Engineer: The target is small ribosomal subunit protein bS16 from Gammaproteobacteria: MLKIRLSRLGRKKRPFYRVIVTNNLNSRDGKFIEKIGFFDPLKSKKSGIQLNIKRLNHWINFGAKVSKRVSYIIKRNISKDINEK

The starting nanobody, numbered sequentially rather than by an antibody scheme, is: QVQLVESGGGLVQAGGSLRLSCAASGFTQLVLREGWYRQAPGKEREFVAAIDTIDGSTYYADSVKGRFTISRDNAKNTVYLQMNSLKPEDTAVYYCAVEALSPSSRLTSKYYWGQGTQVTVSS

This is the structural model for those sequences.
């Protein structure tokens, strides 16, 4: 099963996360198919997240499931289109 | 090809019940929320209920809490709105709505709307 989830990087008191696509729930050695972004919890909202939206949508179209943590980060940082209708 | 197909609207007496359905298909983006909005004649479209597609959390407008229940059948990609204890004030066109991640390169959302189904509550 394809999943999109966070993978922790960094050191004590300076955590970073990669946003990764992985093929199995039980990836033991941190192997992943693709890194599609970063999340830095120590930076302000939008400057702390980078996501390749085209790659995200690509993997969603191929059936990848988004973890709750990635979903939360997306929702917290998403902008609404003021002119959308 | 995104499609939202609504059903279940109609005419009902005050105090009655209706169940609305919205079948969603064709989304290739991350779907964030699914829900229902309504618009009465001469009024702005207003939020009714929504369900988070990842964690299942539900949200309701104050005017419908305790009377309306939103639910989702994940196998059918269908969202339901069970409307009980209907009042004449609930008369409106009810729209299925899906909030999904925009297909653009920005981190933005876009709403997709059904055609609407009329609910009329007579006294």
């Amino acid at each position: 099963m394809l999943k999109i989830r966070l993978s922790r990087l960094g050191r004590k008191k300076r955590p970073f996360y990669r946003v990764i696509v992985t093929n199995n729930l039980n990836s033991r050695d941190g192997k992943f198919i693709e890194k599609i972004g970063f999340f830095d919890p120590l930076k302000s909202k939008k400057s702390g997240i980078q996501l390749n939206i085209k790659r995200l949508n690509h993997w969603i179209n191929f059936g990848a499931k988004v973890s709750k943590r990635v979903s939360y980060i997306i929702k917290r940082n998403i902008s609404k289109d003021i002119n959308e209708k | 090809q995104v499609q939202l197909v609504e059903s279940g609207g109609g005419l009902v007496q005050a105090g009655g019940s209706l169940r609305l359905s919205c079948a969603a298909s064709g989304f290739t983006q991350l779907v964030l929320r699914e829900g229902w909005y309504r618009q009465a004649p001469g009024k702005e479209r207003e939020f009714v209920a929504a369900i988070d597609t990842i964690d299942g959390s539900t949200y309701y407008a104050d005017s419908v809490k305790g009377r309306f229940t939103i639910s989702r059948d994940n196998a059918k990609n269908t969202v339901y709105l069970q409307m009980n204890s209907l009042k004449p004030e609930d008369t409106a066109v009810y729209y299925c709505a899906v909030e999904a991640l925009s297909p653009s390169s920005r981190l933005t959302s876009k709403y997709y709307w059904g055609q609407g189904t009329q609910v009329t509550v007579s006294s």

How does it sit?

Analyst: In CDR1, L30 rests against target I60 and V66. In CDR2, D52 forms a salt bridge with target K75. CDR3 covers target I53 and I78 and makes backbone hydrogen bonds with S79. Every structure and binding verdict here comes from computation, not measurement.

Engineer: Take L101I+S104D+T108G in CDR3. L101 contacts target I53, L56 and I78, S104 grazes I53, and T108 meets S79. Is the predicted binding better, worse or equivalent?

Analyst: Worse. The variant has no reliable pose, so contacts cannot explain the loss or single out an edit.

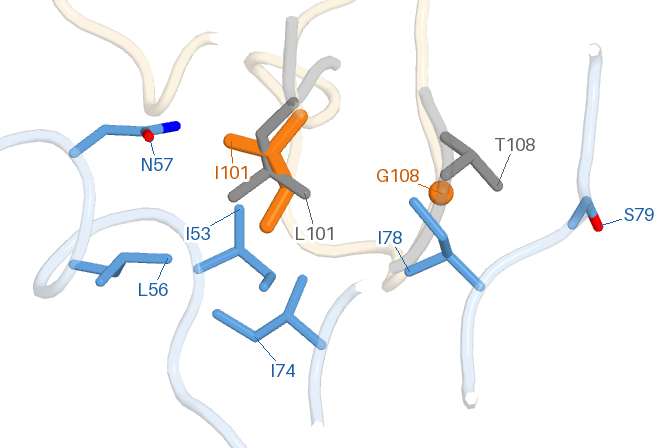
L101I and T108G near target I53, L56, I78 and S79, with old side chains gray, new ones orange and target residues blue. Throughout, dashed lines are the polar contacts of just the one model drawn; the description keeps to bonds found in a majority of the models.

Engineer: In S104T+S109T, CDR3 loses the serine grazing target I53 and another that touches I78 and bonds to S79's backbone. Which is predicted to bind more tightly, variant or parent sequence?

Analyst: Neither, so the parent sequence stays. The threonines keep the contacts with target I53 and I78. The backbone bond disappears, suggesting it is dispensable here.

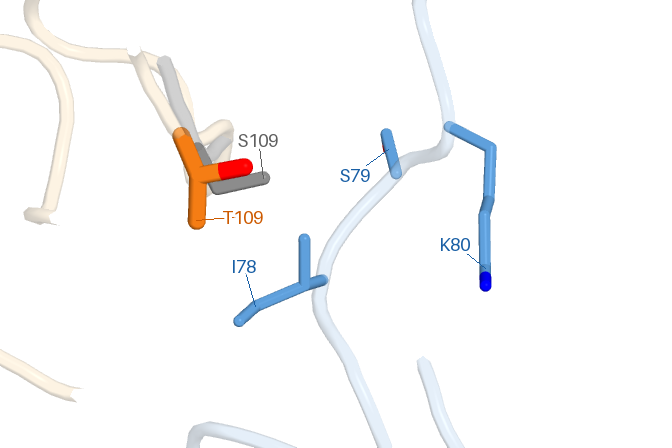
S109T beside target I78, S79 and K80.

Engineer: Does S104A+S105D+L107P make the modelled binder stickier? Both CDR3 serines skim target I53, while L107 contacts I53, N77 and I78 and bonds to S79's backbone.

Analyst: No, it is predicted to be less sticky, with no dependable pose. Proline lacks an amide hydrogen and might disrupt the backbone pairing, though its effect is not isolated.

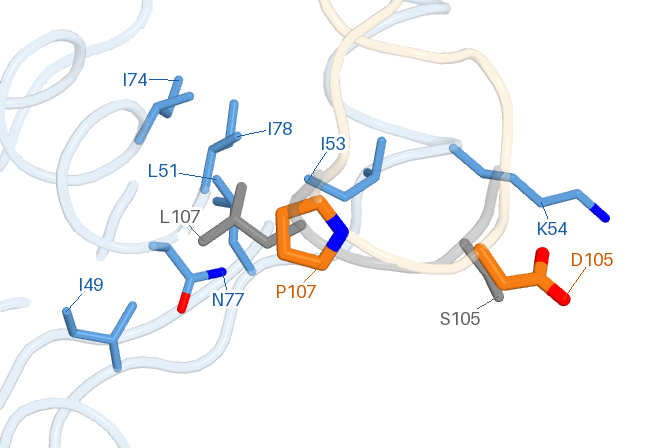
L107P and S105D near target I53, N77 and I78.

Engineer: How does T28G+L30V+S104L rate? In CDR1, T28 touches target N61 and L30 meets I60 and V66, while CDR3's S104 brushes I53.

Analyst: As a far worse binder in the prediction, with its placement uncertain. Valine may be too short for that hydrophobic patch, and glycine may loosen the loop.

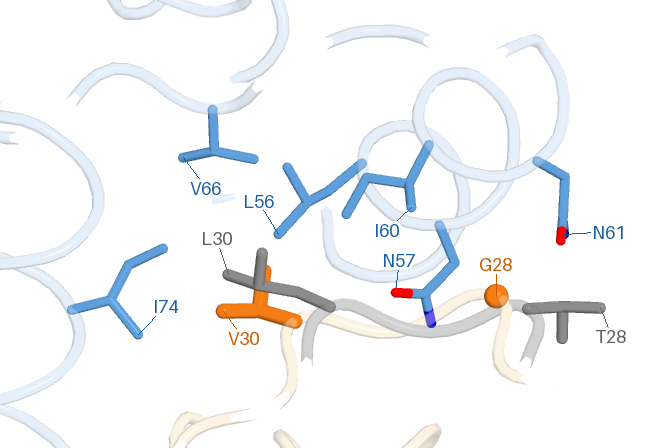
L30V and T28G near target I60, N61 and V66.

Engineer: L30V+Y111E changes the leucine on target I60 and V66, plus a CDR3 tyrosine against E84. Which sequence should bind more tightly?

Analyst: The parent sequence, by a large predicted margin. No trustworthy pose emerges. Shortening L30 is again a suspect, but glutamate could also repel target E84.

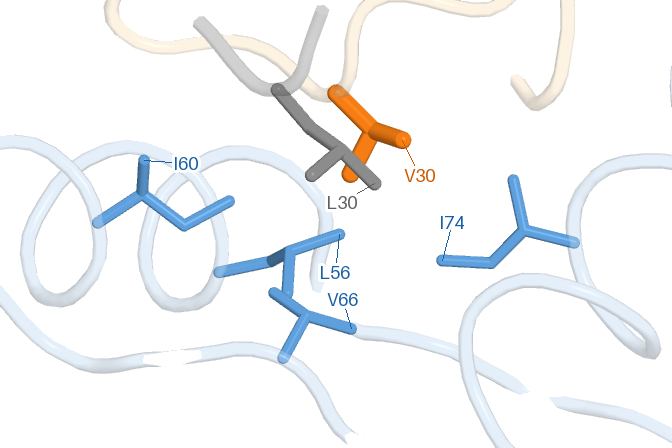
L30V among target L56, I60, V66 and I74.

Engineer: Is L30A+S102E expected to be stickier? It trims that same leucine and replaces a CDR3 serine lightly touching target I53 and N57.

Analyst: No, far less sticky by prediction, and the new contacts are uncertain. Lost hydrophobic bulk at binder position 30 is a plausible cause, though the added charge may contribute.

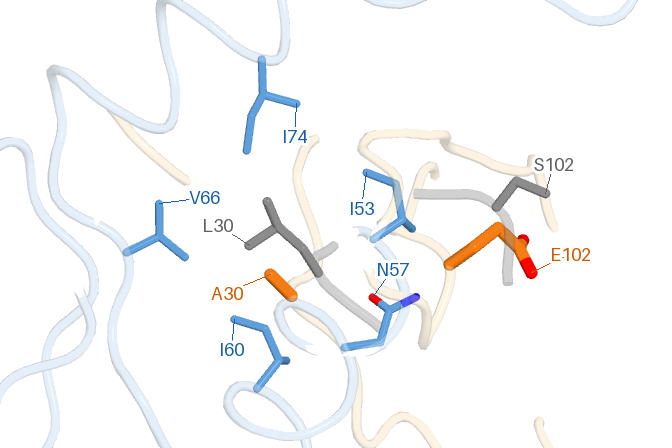
L30A and S102E overlaid on the parent sequence's pose, near target I53, N57, I60 and V66.

Engineer: Evaluate Q29V+L107Y. CDR1's Q29 skims target N57 and I60, and CDR3's L107 lies against I53, N77 and I78.

Analyst: A worse predicted binder, without a convincing pose. Tyrosine might be too bulky for the leucine's place, but the two edits cannot be separated.

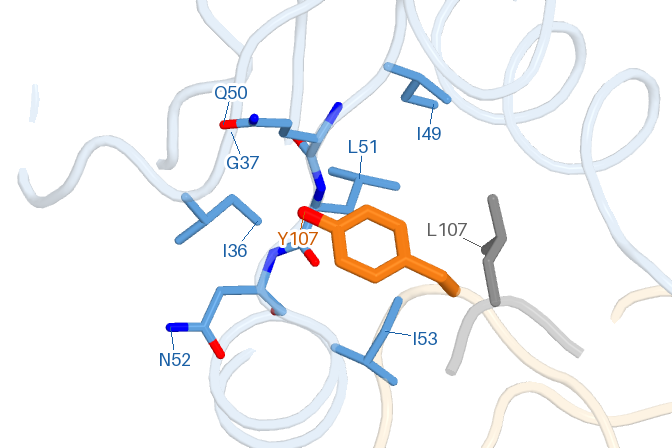
L107Y overlaid on the parent sequence's pose, near target I49, L51 and I53.

Engineer: Compare I54V+L101I+S102G with the parent sequence. CDR2's I54 contacts target K68 and S71. In CDR3, L101 meets target I53, L56 and I78, and S102 brushes I53 and N57.

Analyst: The variant is predicted to bind more tightly and becomes the parent sequence. V54 and G102 keep the same partners, I101 only grazes its neighbours, and binder T108 gains target D81. These contacts do not clearly explain the gain. L101I also appears in a losing variant, so its company seems to matter.

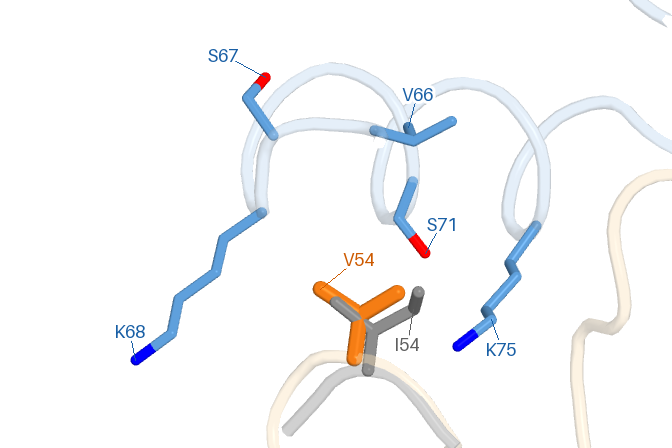
I54V near target K68, S71 and K75.

Engineer: Does D52Y+T108Q add predicted stickiness? CDR2's D52 pairs with target K75, and CDR3's T108 touches S79 and D81.

Analyst: Yes, it is modelled as stickier, and both edits carry forward. Y52 lies against target K75 and S79, while Q108 just reaches K46. The pose shifts: binder L30 trades target I60 and V66 for L56 and N57, V54 gains I74, and T28 loses its packing against N61. Ring packing along the lysine may outweigh the lost salt bridge, but either edit could drive the rearrangement.

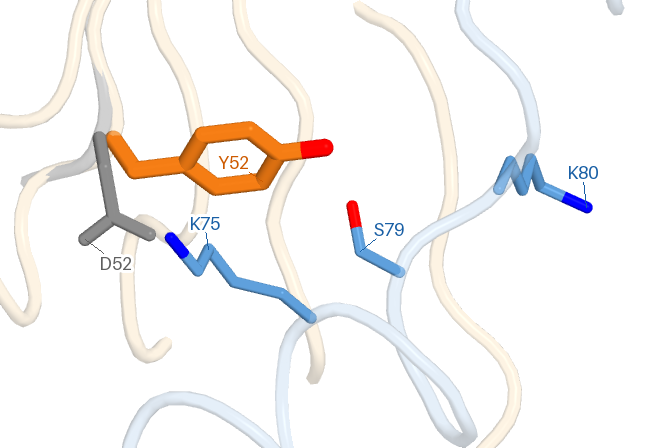
D52Y near target K75, S79 and K80, with the old binder laid onto the new pose.

Engineer: V54D alone replaces the CDR2 valine against target S71 and I74. Better, worse or equivalent?

Analyst: Predicted binding is far worse, and no pose is credible. Burying a carboxylate beside target I74 probably strips away its water with little compensation.

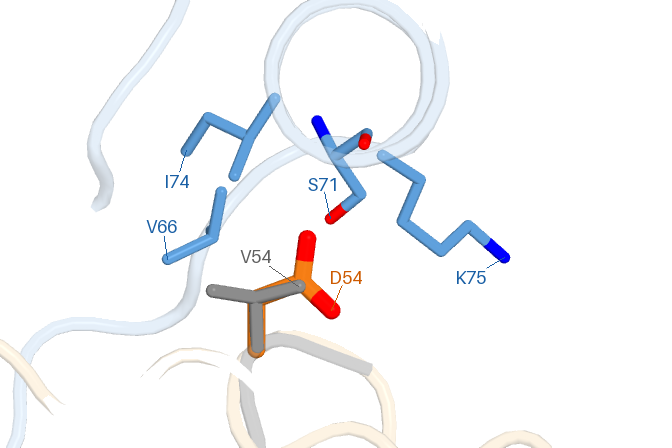
V54D overlaid on the parent sequence's pose, near target V66, S71, I74 and K75.

Engineer: Which is favored, L30D+G102R+S109R or the parent sequence? L30 now contacts target I53, L56 and N57. In CDR3, G102 grazes target I53 and S109's backbone bonds to K80.

Analyst: The parent sequence is expected to bind far more tightly. The variant cannot be placed reliably. Charges beside hydrophobic target I53, or arginine near K80, could each be costly.

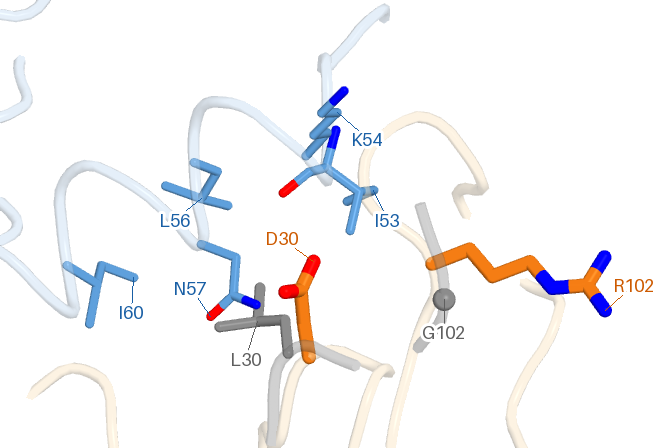
L30D and G102R overlaid on the parent sequence's pose, near target I53, L56 and N57.

Engineer: Is E99M+I101L computed to be stickier? In CDR3, E99 touches and hydrogen-bonds with target S79 and K80, and I101 contacts I53.

Analyst: No, much less sticky in the model. L101 keeps target I53, but M99 moves to I78 and I82. The pose shifts, and binder L107 and S109 lose backbone bonds, although R33 gains a salt bridge with target E84. Losing glutamate's hydrogen bonds is a likely cause, though not an isolated one.

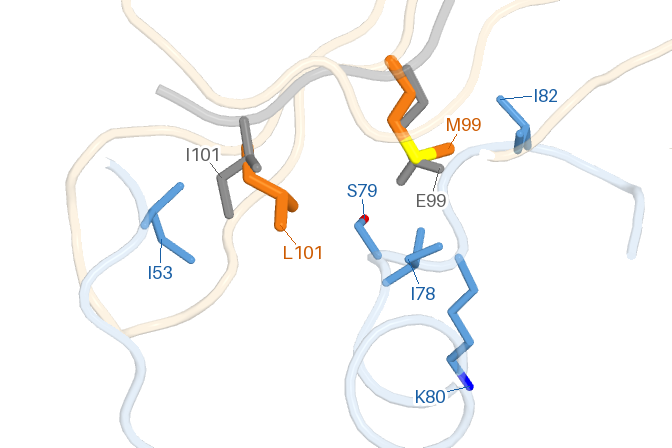
E99M and I101L near target I53, I78, S79, K80 and I82.

Engineer: Evaluate V54F, another single edit of the valine touching target S71 and I74.

Analyst: A better predicted binder, and the new parent sequence. F54 keeps both partners and adds target V66 and K75, while binder D55 leaves S71. The ring probably fills a largely hydrophobic surface more fully, which also fits aspartate's poor showing.

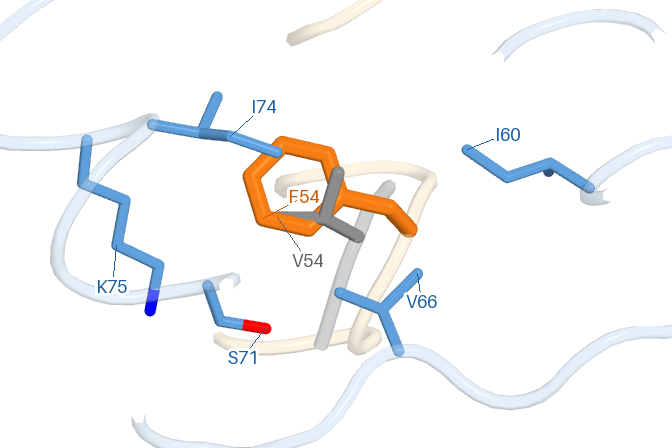
V54F among target V66, S71, I74 and K75.

Engineer: How does D55E+Y111F compare with the parent sequence? CDR2's D55 forms a salt bridge with target K75, and CDR3's Y111 leans on K80.

Analyst: The parent sequence has much tighter predicted binding. E55 keeps the bridge and adds a hydrogen bond to target S71, but F111 has no lasting contact. The pose shifts, and binder R33, Y37 and F47 lose interactions with target K80 and I82. Those losses seem to outweigh new packing elsewhere, however conservative the edits look.

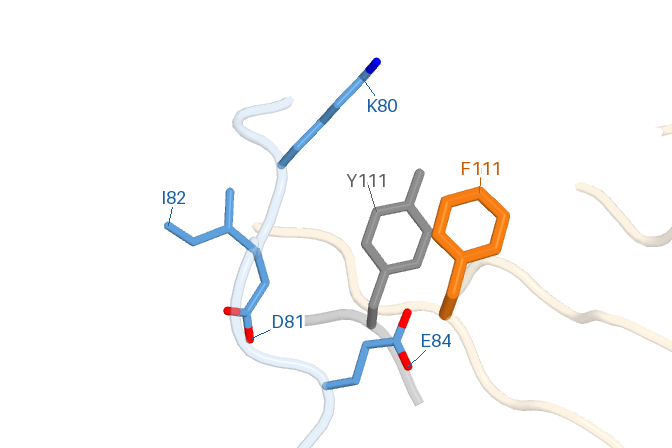
Y111F near target K80, I82 and E84.

Engineer: Does L30H+R106K raise the expected stickiness? L30 rests on target I53, L56 and N57, and CDR3's R106 brushes K46.

Analyst: No, it is predicted to fall. H30 hydrogen-bonds to target N57 but loses L56, K106 has no stable partner, and binder S109 loses its bond to K80. The new polar bond may not repay leucine's lost packing, though either edit could be responsible.

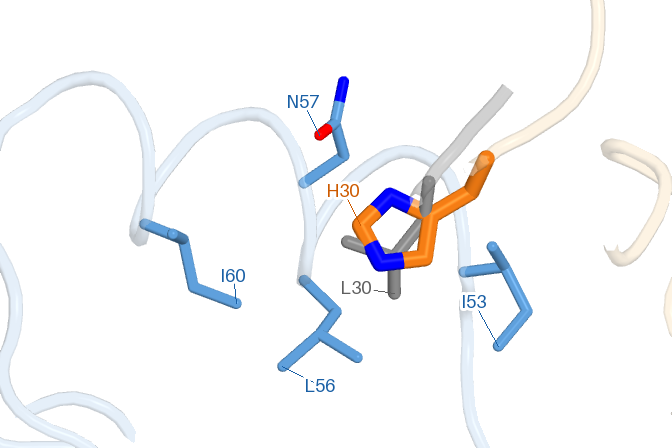
L30H beside target I53, L56 and N57.

Engineer: Is L30G+Y52F better, worse or equivalent? It removes the leucine against target I53, L56 and N57, and changes the CDR2 tyrosine that touches K75 and hydrogen-bonds to S79.

Analyst: Worse in predicted binding. G30 only skims the target helix, F52 keeps K75 but loses S79, and binder Y37 and F47 lose their interactions with target I82. Both the leucine side chain and the tyrosine hydroxyl may matter.

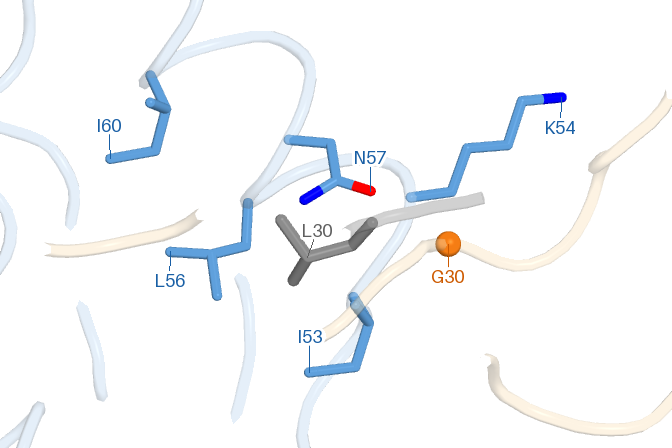
L30G near target I53, K54, L56 and N57.

Engineer: Which design comes out best overall?

Analyst: The one carrying D52Y+I54F+L101I+S102G+T108Q. Its predicted binding is far better than the starting design's, with moderate confidence in the interface: QVQLVESGGGLVQAGGSLRLSCAASGFTQLVLREGWYRQAPGKEREFVAAIYTFDGSTYYADSVKGRFTISRDNAKNTVYLQMNSLKPEDTAVYYCAVEAIGPSSRLQSKYYWGQGTQVTVSS

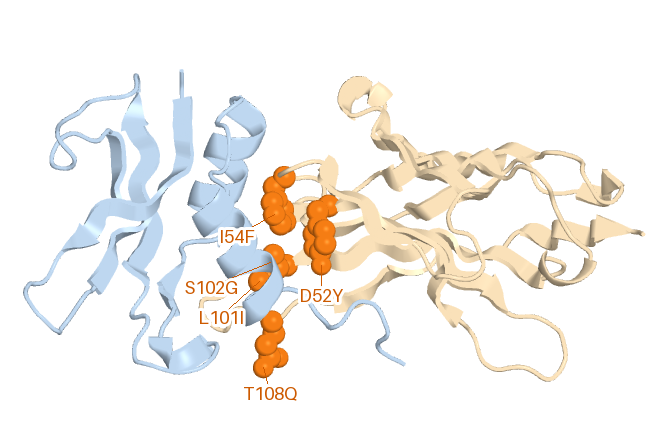
The final complex, with the target pale blue, the binder pale orange and side chains that differ from the start as orange spheres.

Engineer: What does this target want from a binder?

Analyst: The predictions favor hydrophobic side chains against its helices. The clearest case is binder position 54, where single edits favor phenylalanine against target V66, S71, I74 and K75 and strongly disfavor aspartate. Binder L30, I101 and L107 surround target I53. Every variant replacing L30 or L107 fares worse, though always alongside other edits.

Along the target's S79 to I82 loop, the predictions favor hydrogen bonds backed by packing. Binder Y52 and E99 bond to S79, while R33, E99 and S109 bond to K80, and framework Y37 and F47 hold I82. Nearby, binder D55 supplies an acidic partner for target K75.

They argue against shrinking L30 or making it polar, putting charge on the hydrophobic patches, and removing the polar groups that meet S79. Even conservative edits deserve caution, because they can move the whole pose.